# Changes to a minibinder against an E. coli HNH endonuclease motif protein

The target was the HNH endonuclease signature motif containing protein of Escherichia coli.

Target sequence: MLTQEELKRVLRYNHETGIFIWIKSVAKRIAVGDVAGNLDPAGYIRIRYKGCLYRAHTLAWLYHYGEFPCMDVDHIDCNKTNNSIANLRLATKHENATNRPLQKNNTSGVKGVRWNNRDKVWTASFVFMGRYIHVGSFKDKNRAASAIKAARELTQSNFINNG

Starting minibinder: SMEERLKYILAQAQMLADLQEGLEEYRDDPEGLRKLAEKFKDKLGVSEEEVDRFVEIVYKAAKSYKNKEDLLDKMIEVTKKMYEERKKNQ

Here is the predicted structure of the unmutated complex.
């Protein structure tokens, strides 16, 4: 499990700007001083470290408070690239269900289900505790929707309700 | 580990999605539905008896529910209960 200590060893976070900078070369194409992160299709900044993808706002939370957030982290100003700590808050299930629109580039109508035109499949993925979880690729949109619903509920039951 | 638990959960989720779709094709064919679920037996580390019991419960529920979303909710609840039962017996 990634710790605050390990995170601070490889990245520097500016709490006022929300920007992470690499302070250690952790991969062949990363130089010390490079700004960490790339946009994902939903407009969030993501950072890859040791084979895992993390949302930058989740790492900002870990860096600043010392623990992973116990629930989803939301952007107060609705600007997904503004990861300053003052712009981050914990979001309840109710707020996530009612206050977040579908992403504008999501043509499926189902959160986390996207058409991959290159491979001609529906992909399903979601974020849990700051990690991107790939559920699968499906020929049928409805199957993708069912799989991601089940994956979300079973993940919550297994990790939150049971321990 | 967290990675192992996630792999298990994702296999469960894919099985449920396949079964939900398969119930349209195998509405009156519980053996066909059982064979569909059996594909996931090794990934889930369950016995053939556990697969049979799960399919029996799902098949009965499918006859009572015409709404696909309500059926999926029921299947998720059954999956949670069977997992909890396995944990208590270990």
């Amino acid at each position: 499990m990634l710790t605050q200590e390990e995170l601070k060893r490889v990245l520097r976070y500016n709490h006022e700007t929300g920007i992470f900078i690499w302070i250690k070369s952790v991969a062949k194409r990363i130089a010390v001083g490079d700004v960490a992160g790339n946009l994902d299709p939903a407009g969030y900044i993501r950072i890859r470290y040791k084979g895992c993808l993390y949302r930058a706002h989740t790492l900002a939370w870990l860096y600043h408070y010392g623990e992973f957030p116990c629930m989803d982290v939301d952007h107060i100003d609705c600007n997904k690239t503004n990861n300053s700590i003052a712009n981050l808050r914990l979001a309840t299930k109710h707020e996530n269900a009612t206050n977040r629109p579908l992403q504008k580039n999501n043509t499926s109508g189902v959160k986390g289900v996207r058409w991959n035109n290159r491979d001609k499949v529906w992909t399903a993925s979601f974020v849990f505790m700051g990690r991107y979880i790939h559920v699968g690729s499906f020929k049928d949109k409805n199957r993708a929707a069912s799989a991601i619903k089940a994956a979300r509920e079973l993940t919550q039951s297994n990790f939150i309700n049971n321990g | 580990s967290m990675e192992e638990r996630l792999k298990y959960i994702l296999a469960q989720a894919q099985m449920l999605a396949d079964l939900q779709e398969g119930l349209e094709e195998y509405r009156d064919d519980p053996e066909g539905l059982r064979k569909l679920a059996e594909k996931f037996k090794d990934k889930l580390g369950v016995s053939e008896e556990e697969v049979d019991r799960f399919v029996e419960i799902v098949y009965k529920a499918a006859k009572s529910y015409k709404n696909k979303e309500d059926l999926l909710d029921k299947m998720i609840e059954v999956t949670k209960k069977m997992y909890e039962e396995r944990k208590k017996n270990q």

All structures and outcomes below were computed by a prediction model, not measured, and real binding may differ.

## Step 1: E3Y/Q14K/I76A/K87Y

The binder's Glu3 formed a salt bridge with target Arg131. Its Gln14 rested on target Phe138, Ile76 on Ala150 and Glu153, and Lys87 grazed Asn162. Introducing these changes was predicted to lower binding sharply, so the starting design remained the current lead. No reliable complex emerged. Losing a charge pair and shortening a hydrophobic side chain may both have contributed.

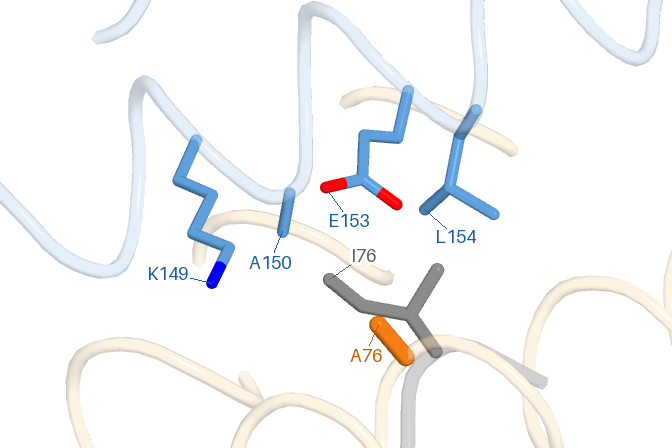
I76A overlaid on the earlier pose near target Ala150 and Glu153, with the old side chain gray, the new one orange and target residues blue. In every panel, a dashed line is a polar contact in that particular model; the text follows the consensus of the predictions, so the two can differ.

## Step 2: R5I/I9K/M15F/D18S

Binder Arg5 hydrogen-bonded to target Asn158 and leaned on Phe159, while binder Ile9 lay against both, plus Leu154 and Thr155. The binder's Met15 had no steady partner, and its Asp18 paired with target Arg143. When these changes entered the current lead, predicted binding was greatly weakened, with no dependable pose. Lysine probably suited the largely nonpolar site at position 9 poorly, and serine could not preserve the salt bridge.

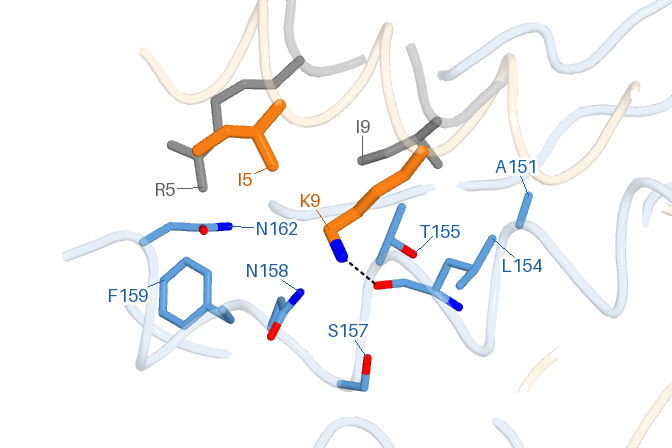
I9K and R5I beside target Leu154, Thr155, Asn158 and Phe159.

## Step 3: E3A/I9F/Q14M/T79I

These changes replaced the binder residues meeting target Arg131 (Glu3), the Leu154–Phe159 patch (Ile9), Phe138 (Gln14) and Leu154 (Thr79). They rendered the binder far less potent in the prediction, and its placement became uncertain. Added bulk at positions 9 and 79 may have crowded target Leu154 from both binder helices.

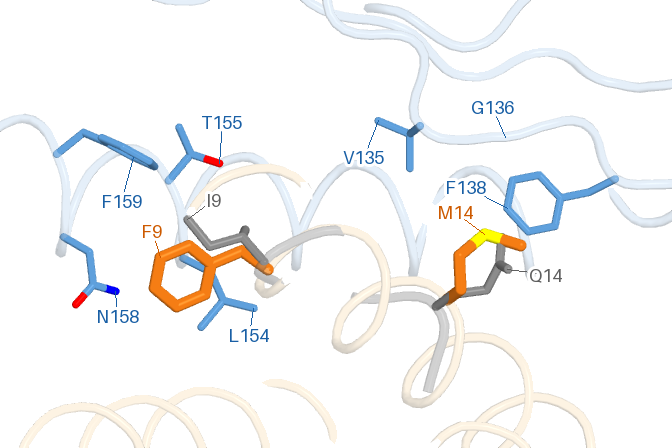
I9F and Q14M with target Phe138, Leu154, Thr155 and Phe159.

## Step 4: R5E/I9V/Q14K/Y83L

Binder Arg5 and Tyr83 both hydrogen-bonded to target Asn158, while Ile9 covered the patch around it and Gln14 touched target Phe138. With these changes in place, the binder was predicted to outbind the current lead, and all were carried forward.

Binder Glu5 still engaged target Asn158 and Phe159, Val9 kept its predecessor's contacts except Phe159, and Lys14 stayed on Phe138. Binder Leu83 settled on target Leu154, and Lys87 gained a hydrogen bond to the target's Asn158 backbone. Compact aliphatic groups plausibly fitted better around Leu154, although no change could be credited alone.

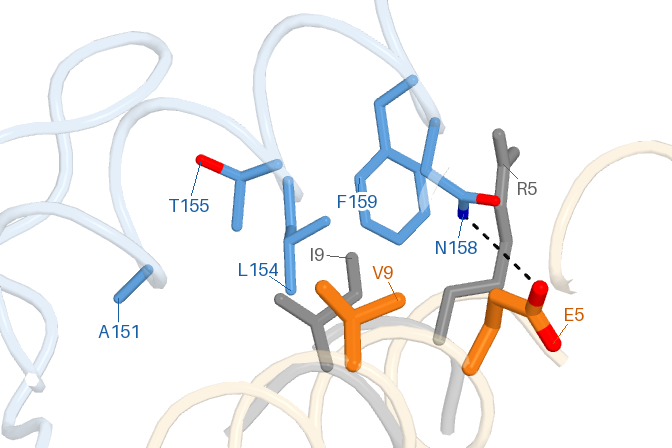
I9V and R5E against target Leu154, Thr155, Asn158 and Phe159.

## Step 5: L16K/E69K/L83R

Binder Leu16 brushed target Ala150 and Leu154, Glu69 paired with Lys149, and Leu83 rested on Leu154. The changes yielded a binder expected to grip much less firmly than the current lead. It had no trustworthy pose. Positive charges now replaced both leucines and faced target Lys149, likely costing hydrophobic contact and turning attraction into repulsion.

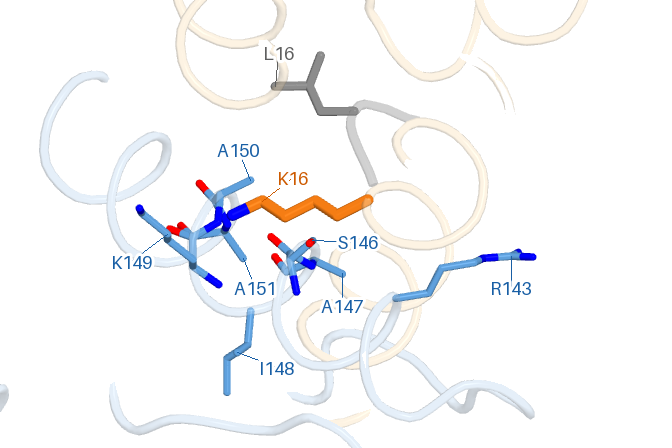
L16K overlaid on the earlier pose near target Ala147, Lys149 and Ala150.

## Step 6: A11V/K14S/A17S/A61V

Binder Lys14 lay on target Phe138, and Ala17 on Ser146 and Ala147; the binder's Ala11 and Ala61 made no lasting contact. Introducing these changes lowered predicted binding. Binder Ser17 kept alanine's contacts and added a hydrogen bond to the target's Arg143 backbone, but Ser14 and both valines had no steady partner. Serine was probably too short to cover the ring as lysine's hydrocarbon stem had.

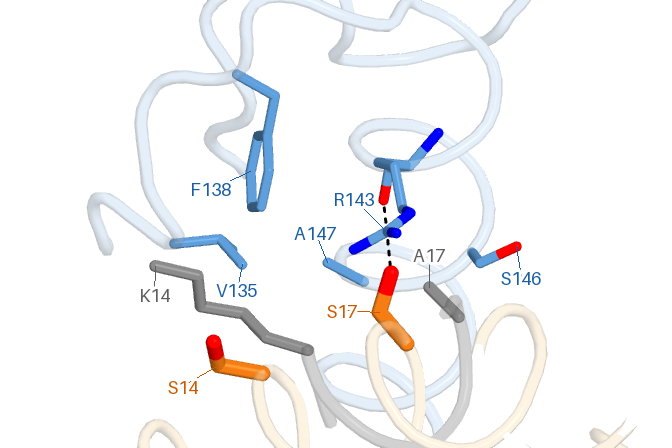
A17S and K14S near target Phe138, Arg143, Ser146 and Ala147.

## Step 7: V9P/I76H/K87H

Binder Val9 touched target Leu154, Thr155 and Asn158, Ile76 touched Ala150 and Glu153, and Lys87 bonded to the Asn158 backbone. When these changes were made, modelled binding fell far below that of the current lead. The complex could not be placed with confidence. Proline lacks the amide hydrogen a helix needs, so it may have distorted the binder's first helix.

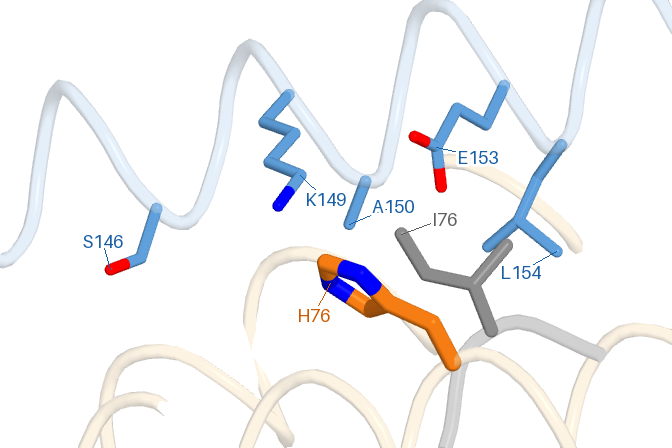
I76H facing target Lys149, Ala150, Glu153 and Leu154.

## Step 8: E5P/Q12N/L16K

Binder Glu5 engaged target Asn158 and Phe159, while Gln12 and Leu16 skimmed target Leu154, the leucine also brushing Ala150. The changes rendered the binder much less potent by prediction, leaving its position unresolved. Proline could not supply glutamate's side-chain hydrogen bond, and lysine again put charge near a nonpolar surface.

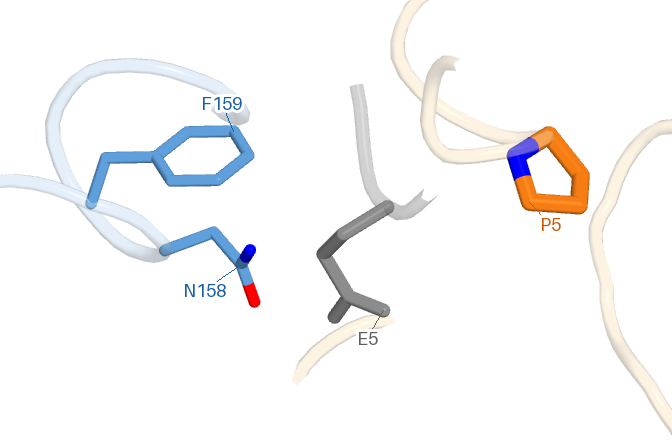
E5P overlaid on the earlier pose beside target Asn158 and Phe159.

## Step 9: M2D/V9F/I76V

Binder Met2 rested on target Phe159, Val9 on Leu154, Thr155 and Asn158, and Ile76 on Ala150 and Glu153. With these changes, the binder appeared to underperform the current lead by a wide predicted margin.

Binder Asp2 and Val76 retained the old contacts, but Phe9 traded target Leu154 for Phe159. Binder Glu5 lost its hold on target Asn158 and Phe159, and Lys80 lost a salt bridge to Glu153. The large ring may have displaced its neighbors.

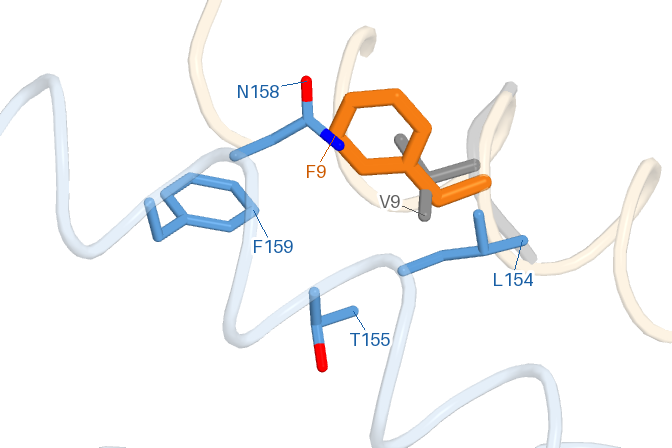
V9F among target Leu154, Thr155, Asn158 and Phe159.

## Step 10: L6V/L72A/K80D

Binder Leu6 contacted target Phe159, Leu72 contacted Ser146, and Lys80 lay along Ser157 and Glu153, pairing with the latter's charge. The changes yielded a far looser predicted grip and no credible pose. Aspartate facing the target's glutamate was a likely liability, perhaps compounded by the shorter reach at positions 6 and 72.

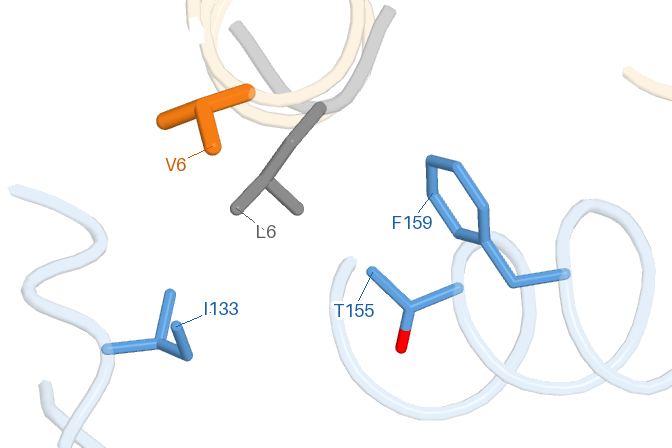
L6V overlaid on the earlier pose near target Ile133, Thr155 and Phe159.

## Step 11: E5D/L6Q/L16Q/K80R

Binder Glu5 bonded to target Asn158 and shared Phe159 with binder Leu6. The binder's Leu16 grazed target Ala150 and Leu154, and its Lys80 paired with Glu153. Introducing these changes was expected to lower binding severely, and the model settled on no clear arrangement. Although charges were conserved, polar glutamines probably made poor substitutes for leucine against hydrophobic partners.

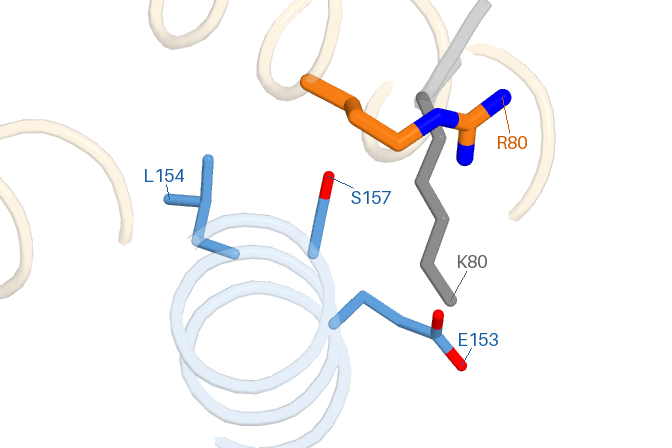
K80R near target Glu153, Leu154 and Ser157.

## Step 12: M2L/E69K/D73E/K80R

Binder Met2 touched target Phe159, Glu69 and Asp73 both paired with Lys149, and Lys80 paired with Glu153. When these changes were introduced, predicted binding was markedly weakened.

Binder Leu2 reached target Met1 as well as Phe159, but Lys69 disengaged, Glu73 only brushed Lys149, and Arg80 held only Ser157. Binder Glu5 also lost its bond to target Asn158. The salt bridges had vanished even where charge was preserved, suggesting that length and shape mattered too.

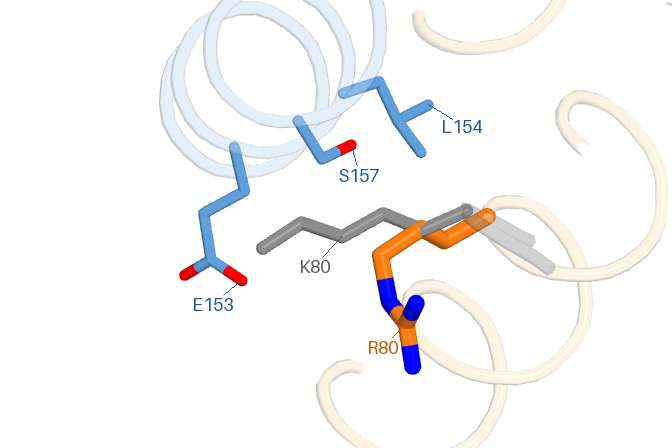
K80R alongside target Glu153, Leu154 and Ser157.

## Step 13: L6M/L72V/D73E/K80Q

Binder Leu6 met target Phe159 and Leu72 met Ser146, while Asp73 and Lys80 paired with target Lys149 and Glu153, respectively. The changes rendered the modelled binder far less potent.

Binder Met6 extended to target Phe128 and Ile133, but Val72 and Glu73 lost contact and Gln80 kept only Ser157. Binder Ile76 slipped off target Ala150. Gains by the binder's first helix apparently could not offset the loosening of its last.

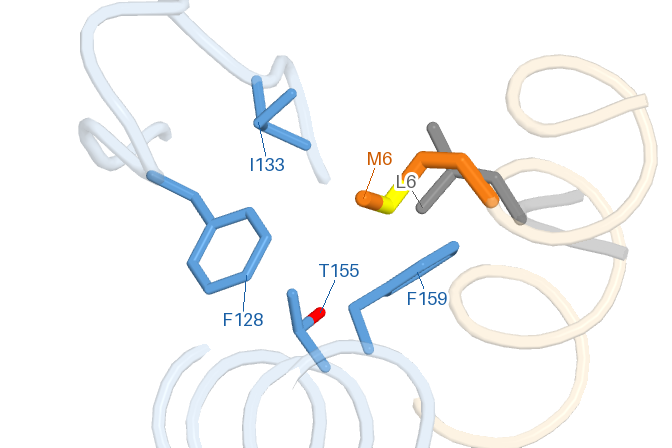
L6M with target Phe128, Ile133, Thr155 and Phe159.

## Step 14: L6R/L16F/L72Y

These binder leucines touched target Phe159 (Leu6), the edges of Ala150 and Leu154 (Leu16), and Ser146 (Leu72). With the replacements in place, the binder fell well short of the current lead in predicted binding, and its docking was uncertain. Arginine brought charge to a hydrophobic site, and the rings may have been too large.

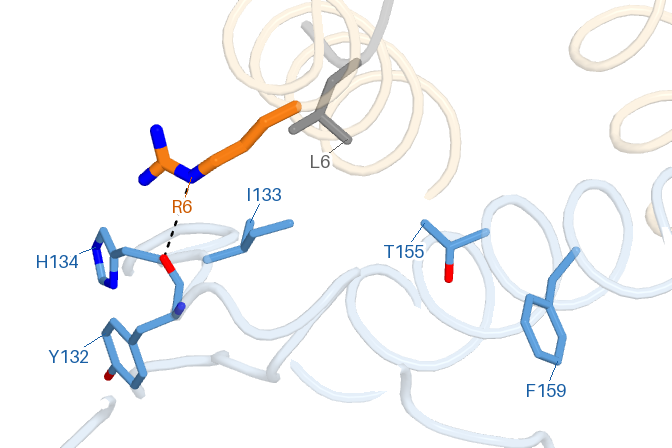
L6R near target Ile133, Thr155 and Phe159.

## Step 15: M2D/E5I/V9F/K14S

Binder Met2 and Glu5 leaned on target Phe159, Glu5 and Val9 met Asn158, and Lys14 covered Phe138. The changes yielded a binder computed to grip much less firmly, without a convincing pose. Isoleucine could not make the side-chain hydrogen bond, and phenylalanine at position 9 again may have caused crowding.

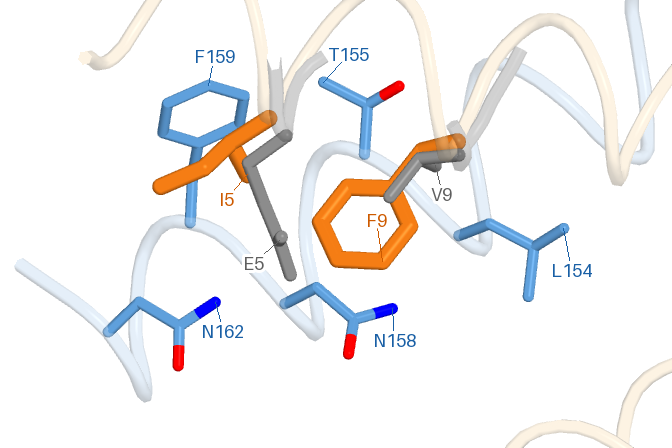
V9F and E5I beside target Leu154, Asn158 and Phe159.

## Step 16: M2D/K14S/L72A

Binder Met2, Lys14 and Leu72 rested on target Phe159, Phe138 and Ser146, respectively. Introducing these changes lowered predicted binding. Binder Asp2 shifted to target Met1, Ser14 had no steady partner, and Ala72 merely grazed Lys149. Lost packing was the likely cost. Because a pose survived, the steeper declines in steps 10 and 15 probably involved their other changes.

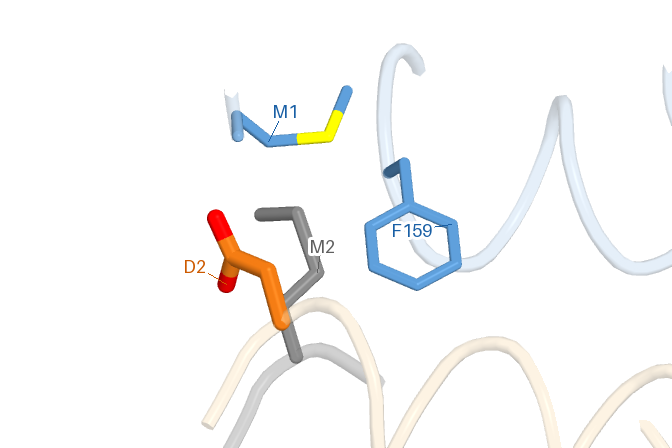
M2D near target Met1 and Phe159.

## Step 17: L6M/E69R/K80H/K87H

Binder Leu6 touched target Phe159, Glu69 paired with Lys149, Lys80 paired with Glu153, and Lys87 bonded to the Asn158 backbone. When these changes were applied, expected binding dropped steeply.

Binder Met6 added contacts with target Ile133 and Thr155, and His87 bonded to Asn158. However, binder Arg69 and His80 formed no salt bridges, and Glu5 lost its hydrogen bond. As in step 13, wider methionine contact seemingly did not compensate for lost polar interactions.

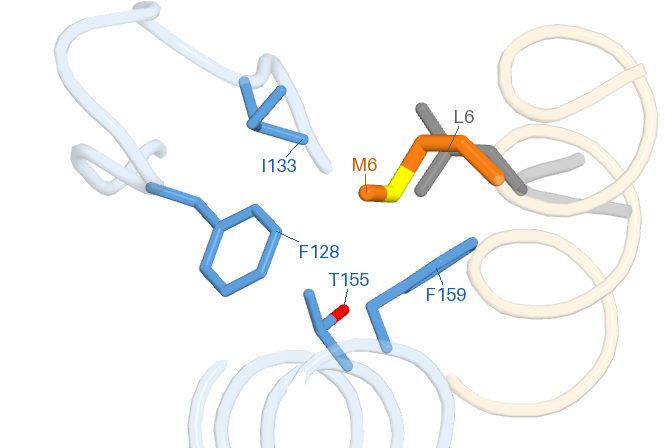
L6M among target Phe128, Ile133, Thr155 and Phe159.

## Step 18: M2F/L23P/T79G

Binder Met2 lay on target Phe159 and Thr79 on Leu154, while the binder's Leu23 sat in a loop without steady target contact. The changes rendered the binder more potent in the prediction and were carried forward.

Binder Phe2 stayed on target Phe159, Gly79 only skimmed Leu154, and Pro23 remained out of contact. Binder Gln12 now pressed on target Leu154, and Glu21 reached Asn142 and took over Gln20's hydrogen bond to Ser146. Aromatic pairing, extra room near Leu154 or a reshaped loop could each have helped; their effects were not separated.

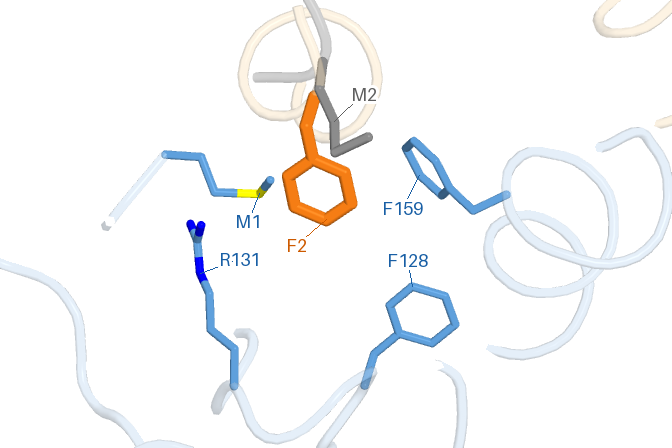
M2F with target Met1, Phe128, Arg131 and Phe159.

## The final design

The best design came from step 18 and carried M2F/R5E/I9V/Q14K/L23P/T79G/Y83L. It was predicted to bind better than the starting design, with a confidently modelled interface.

Final sequence: SFEEELKYVLAQAKMLADLQEGPEEYRDDPEGLRKLAEKFKDKLGVSEEEVDRFVEIVYKAAKSYKNKEDLLDKMIEVGKKMLEERKKNQ

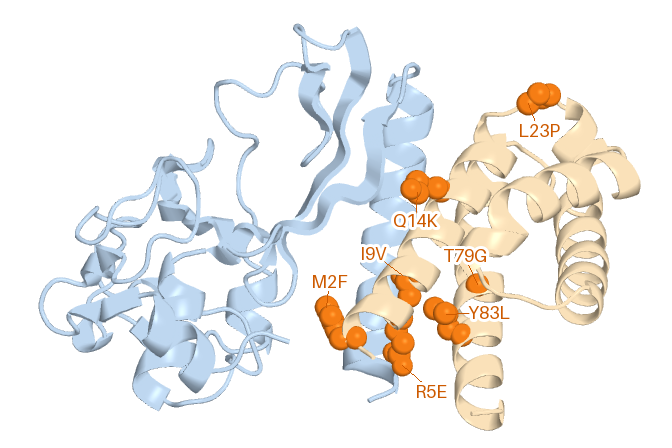
The final complex, with the target pale blue, the binder pale orange and side chains differing from the start as orange spheres.

## What the target wants from a binder

The predictions favored two binder helices lying along the target's helical face from Asn142 to Asn162, although changes always came in groups, so individual preferences remain inferences. Binder Phe2 and Leu6 supplied hydrophobic cover for target Phe159, and Leu6 and Leu10 for Ile133. Around target Leu154, modest size was preferred: binder Val9, Leu83 and little bulk at position 79. The binder's small Ala13 and Ala17 fitted against target alanines, its aliphatic Leu72 and Ile76 met Ser146 and Ala150, and its long Lys14 reached Phe138.

Around this core, the favored designs set binder Glu3 against target Arg131, Asp18 against Arg143, Asp73 and, where last seen, Glu69 against Lys149, and Lys80 against Glu153. Binder Glu5 and Lys87 hydrogen-bonded to target Asn158.

The predictions argued against proline within the binder's first helix, charge or an aromatic ring at position 9, serine at 14 and positive charge at 69. Every variant replacing binder Leu6, Leu16, Leu72, Asp73, Ile76 or Lys80 also had weaker predicted binding, even when the substitute was chemically similar.